Student: The target is an HPr-family phosphocarrier protein from Halobacteria, with this sequence: MERTVTVVPEAGLHARPASKLVQTANRFDADVSIGRANDGDDGLVRADSMLSVSGLNVGHGESVRVVAEGAEAADALDAVCDLLTSEVEEGKESESDDTESADDGGDPT

The starting design is an 88-residue minibinder: SKFMRVLRKLIAMYKEAKARMKATDDVDEVERILQKTAKRMDNLVFGTKFTEEDEDRMYEEVEKIMLAMLKEYRKRMAKLLAKLAANN

How does it sit on the target?

Tutor: It uses its second and third helices. From helix 2, L34 and A38 rest on target L51, D42 hydrogen-bonds to the backbone of target M50, and F46 lies against target S19, V22 and Q23. From helix 3, Y59 meets target S19 and Q23, E63 hydrogen-bonds to target H14, S54 and the A15 backbone, and M66 and L67 cover target M50, L51 and S54. Every structure and binding outcome here is computed, not measured.

Student: Binder A38 rests on target L51. If we make A38Y, do we lose predicted affinity?

Tutor: Yes, it falls sharply, and the variant has no reliable pose. The helix probably lies too close to the target to admit an aromatic ring.

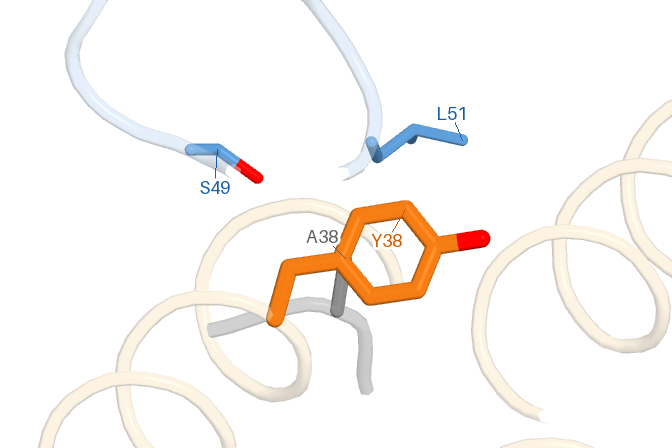
A38Y near target S49 and L51, with the old side chain gray, the new one orange and target residues blue. Dashes in these pictures mark polar contacts in a single prediction; some don't hold up in repeat predictions, and the text doesn't count them.

Student: If the binder carried A38I at that same contact, would its modelled binding get stronger?

Tutor: No, it would weaken greatly, again with no trustworthy pose. Even isoleucine seems too bulky, so the starting design remains the incumbent, our best so far.

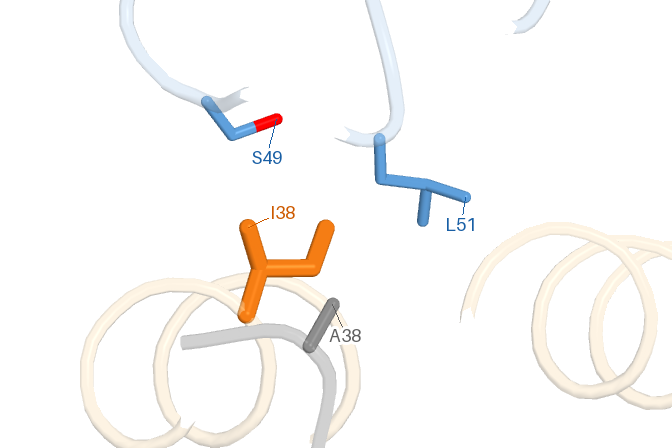
A38I with target S49 and L51.

Student: Binder L34 also touches target L51. Is predicted binding enhanced by the L34I variant?

Tutor: Yes, enhanced, and this becomes the incumbent. I34 touches the same leucine, so the contacts don't explain the gain; its different branching may simply fit better.

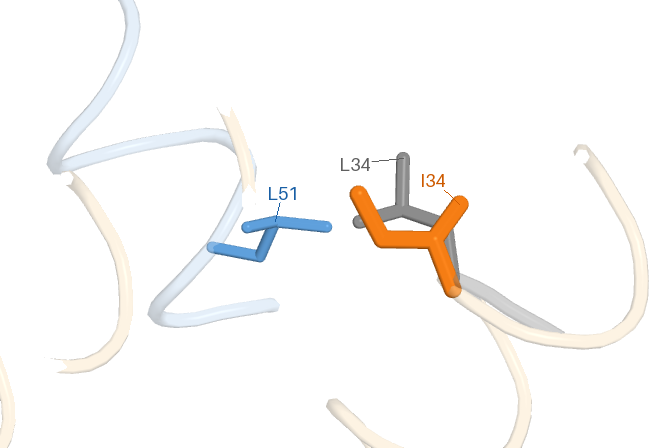
L34I beside target L51, with the old binder laid onto the new pose.

Student: Binder A68, in helix 3, has no lasting target contact. Is A68K predicted to be beneficial, detrimental or neutral?

Tutor: Neutral, so it isn't kept. The lysine finds no partner either. Binder E63 recovers a hydrogen bond to target S54 that the incumbent lacks, without evident benefit.

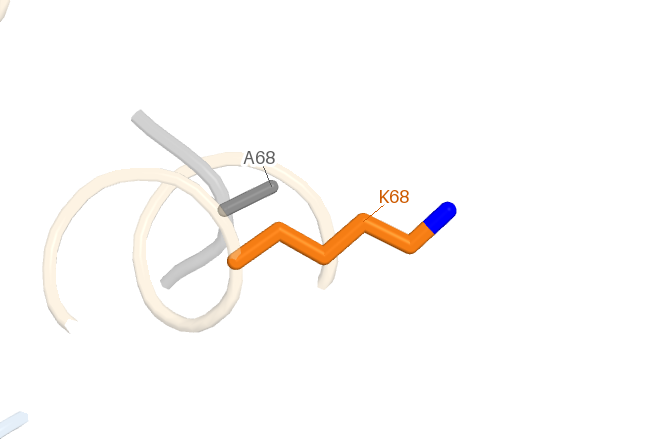
A68K, with no target residue close enough to draw.

Student: Binder K71 also lacks a steady contact. What is the expected binding outcome of K71A?

Tutor: Probably unchanged binding, and the incumbent stays. Alanine is likewise clear of the target, so this lysine's charge seems to matter little.

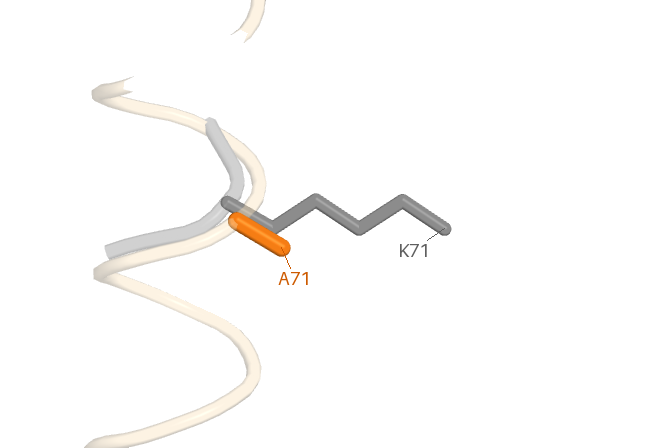
K71A, with no target residue within drawing range.

Student: Binder F46 covers target S19, V22 and Q23. Does F46Y cost us predicted affinity?

Tutor: Yes, affinity falls. Tyrosine keeps V22 and Q23 but loses S19. The added hydroxyl may keep the ring from settling as phenylalanine does.

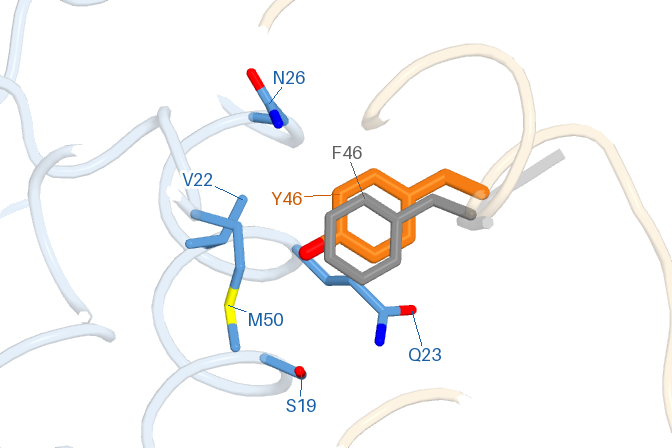
F46Y with target S19, V22, Q23, N26 and M50.

Student: Binder D42 lies against target M50 and hydrogen-bonds to its backbone. Would D42L make modelled binding stronger?

Tutor: No, it would weaken greatly, and no dependable pose emerges. Leucine's side chain cannot accept a hydrogen bond, so the variant probably loses an anchor.

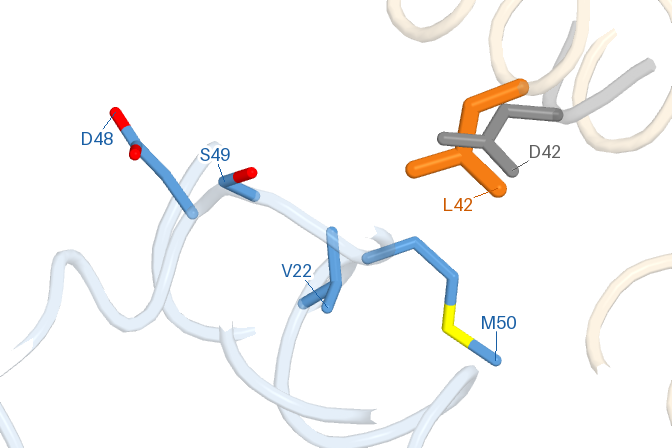
D42L with target V22, D48, S49 and M50.

Student: Binder V62, in helix 3, only grazes target M50. Is predicted binding enhanced by V62H?

Tutor: Yes, greatly, and the new incumbent carries it alongside L34I. Histidine packs against M50, probably because its flat ring reaches a surface that valine leaves uncovered.

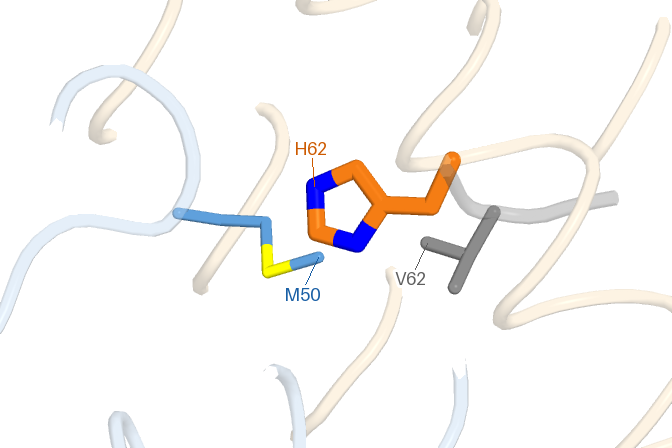
V62H beside target M50.

Student: Back at binder F46, on target S19, V22 and Q23, which predicted label fits F46L: beneficial, detrimental or neutral?

Tutor: Detrimental. Like tyrosine, leucine holds V22 and Q23 and lets go of S19. Spanning this patch seems to take a plain phenyl ring.

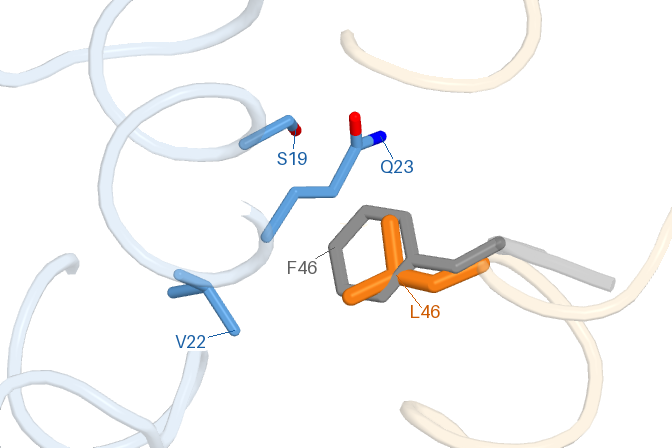
F46L with target S19, V22 and Q23.

Student: Binder A38 still sits on target L51. What outcome is expected for A38L?

Tutor: Probably much diminished binding. Leucine touches L51, but the pose shifts, parting binder I34 from target L51 and binder L67 from target S54. As with tyrosine and isoleucine, the likely trouble is lack of room.

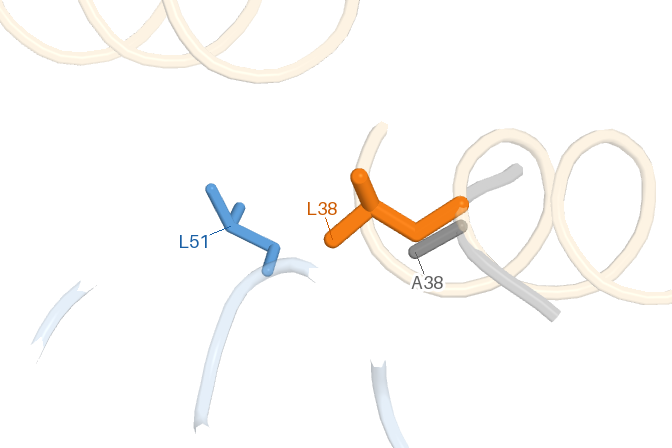
A38L beside target L51.

Student: In the incumbent, E63 packs against target H14 and M50 and hydrogen-bonds to H14 and the A15 backbone. If we make E63D, do we lose predicted affinity?

Tutor: No, we gain it, and E63D joins the incumbent. Aspartate gives up the backbone bond but hydrogen-bonds to both H14 and S54 while packing against H14, A15 and M50. Binder L67 now reaches target H14 too. A shorter arm with the same charge may let the helix nestle closer.

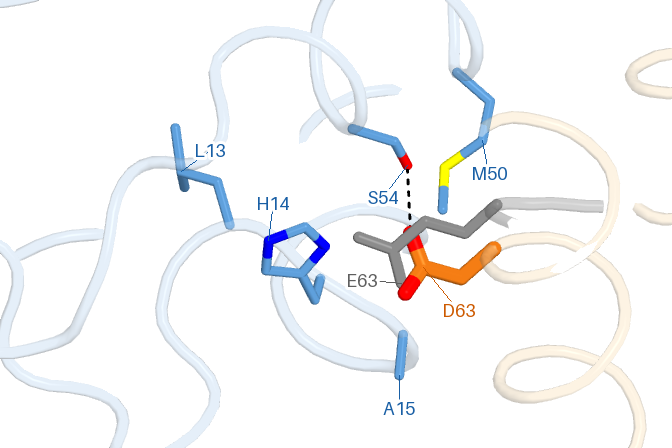
E63D with target L13, H14, A15, M50 and S54.

Student: If the binder carried D63A, replacing the aspartate bonded to target H14 and S54, would modelled binding get stronger?

Tutor: No, it would be far weaker. Alanine touches only target A15, and binder L67 loses target H14. Shortness alone isn't enough; the carboxylate appears to hold this region together.

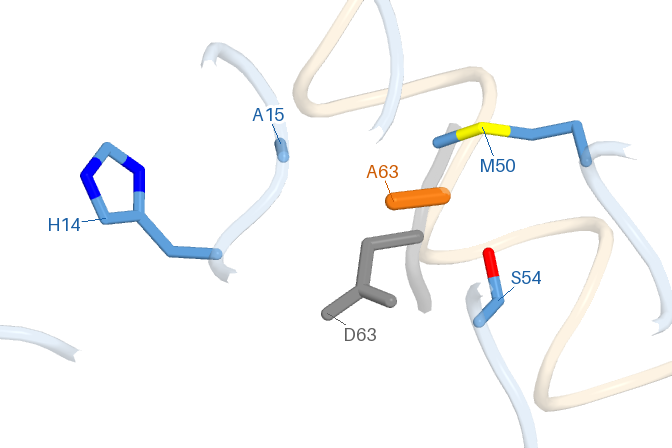
D63A with target H14, A15, M50 and S54.

Student: Binder D42 still grips the backbone of target M50. Is predicted binding enhanced by the D42N variant?

Tutor: No, diminished. Asparagine loses that hydrogen bond and only brushes target V22, D48 and M50, while binder D63 slips off M50. A backbone NH is a good partner for a carboxylate, and a neutral amide seems a poor replacement.

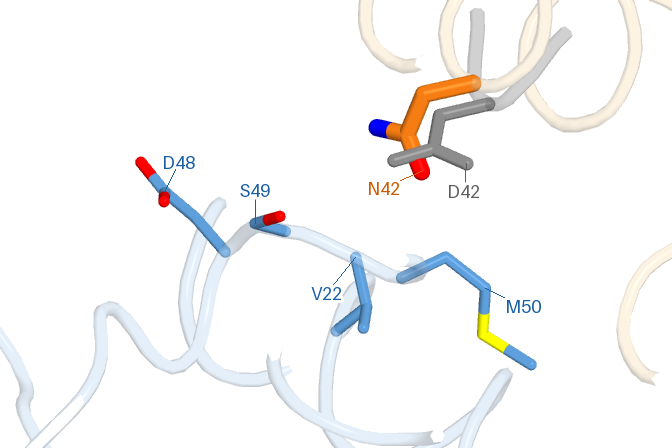
D42N with target V22, D48, S49 and M50.

Student: And D63N, at the aspartate bonded to target H14 and S54: is the prediction beneficial, detrimental or neutral?

Tutor: Strongly detrimental. Asparagine bonds to target S54 and the A15 backbone and packs against A15 and M50, but both it and binder L67 lose H14. Glutamate and aspartate engage that histidine, whereas alanine and asparagine don't, which suggests the negative charge matters.

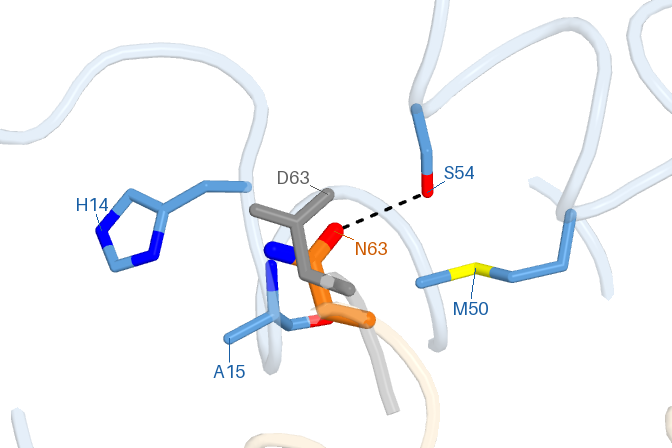
D63N with target H14, A15, M50 and S54.

Student: Binder D56 forms a salt bridge with target R16. What is the expected outcome of D56S?

Tutor: Probably unchanged binding, so D56 stays. Serine hardly reaches R16, yet the bridge isn't missed, perhaps because water competes for these charges.

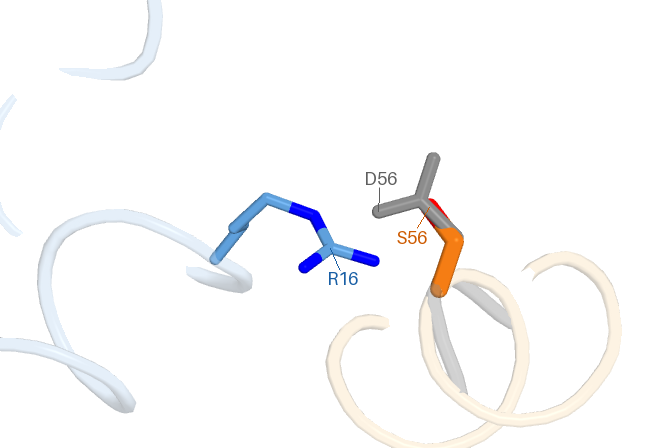
D56S beside target R16.

Student: Binder L70 leans on target L51. If we make L70F, does predicted affinity drop?

Tutor: Yes, it drops. Phenylalanine keeps L51 and adds target G55, so the contacts don't account for the loss. The rigid ring may fit less comfortably.

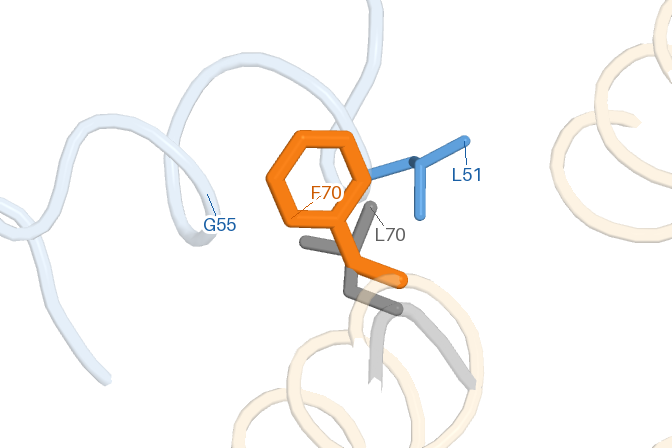
L70F with target L51 and G55.

Student: Binder E60 rests against target A15. Would E60I strengthen modelled binding?

Tutor: No, it would stay about the same, and the incumbent stands. Isoleucine only skims A15, which suggests this contact contributes little.

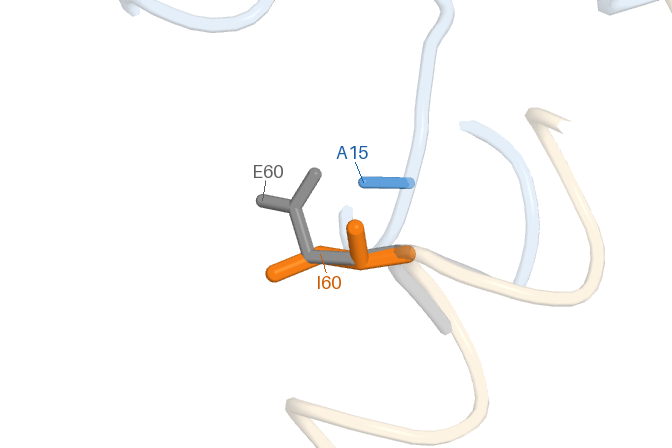
E60I beside target A15.

Student: Binder E52 makes only a glancing contact with target E90. Is predicted binding enhanced by E52D?

Tutor: No, it is essentially unaltered, so E52 stays. Aspartate lies against target K92 instead, in a charged stretch that is probably too mobile to offer much grip.

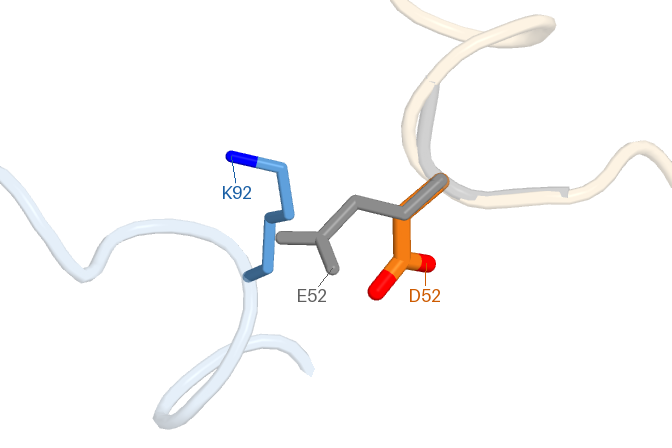
E52D beside target K92, with the old binder laid onto the new pose.

Student: Binder H62 packs against target M50. Is H62M predicted to be beneficial, detrimental or neutral?

Tutor: Detrimental, by a wide margin. Methionine still touches M50, but binder D42 and D63 stop packing against it, and binder L67 loses target H14. Histidine's rigid, polar ring may organize its neighbors in a way that neither valine nor methionine can.

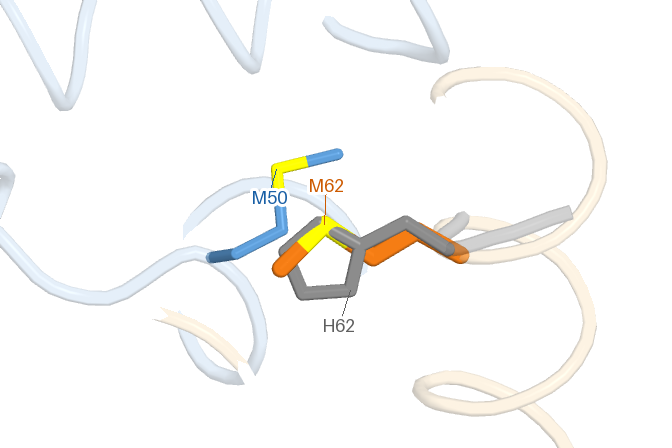
H62M beside target M50.

Student: Which design is best overall?

Tutor: The incumbent with L34I, V62H and E63D. It is predicted to bind far better than the starting design, and its interface is modelled with confidence: SKFMRVLRKLIAMYKEAKARMKATDDVDEVERIIQKTAKRMDNLVFGTKFTEEDEDRMYEEHDKIMLAMLKEYRKRMAKLLAKLAANN

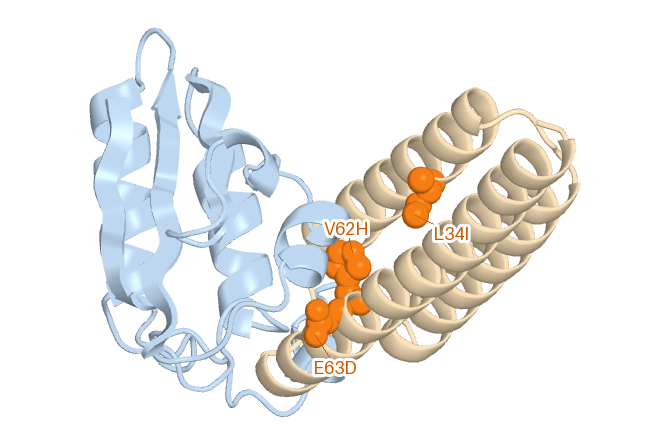
The whole final complex, with the target pale blue, the binder pale orange and side chains that differ from the start as orange spheres.

Student: So what does this target want from a binder?

Tutor: The predictions favor a close fit around target M50 and L51, flanked by two aspartates. On the binder, D42 holds the M50 backbone, D63 bonds to target H14 and S54, and H62 lays its ring against M50. Target L51 is best met by a small alanine at 38, isoleucine at 34 and leucine at 70, while phenylalanine at 46 spans target S19, V22 and Q23. Binder E55, Y59, M66 and L67 also make contact, though no variant tests them. Binder positions 52, 56, 60, 68 and 71 tolerate the substitutions tried.

The predictions argue against bulk at 38, uncharged replacements at 42 or 63, methionine at 62, tyrosine or leucine at 46, and phenylalanine at 70.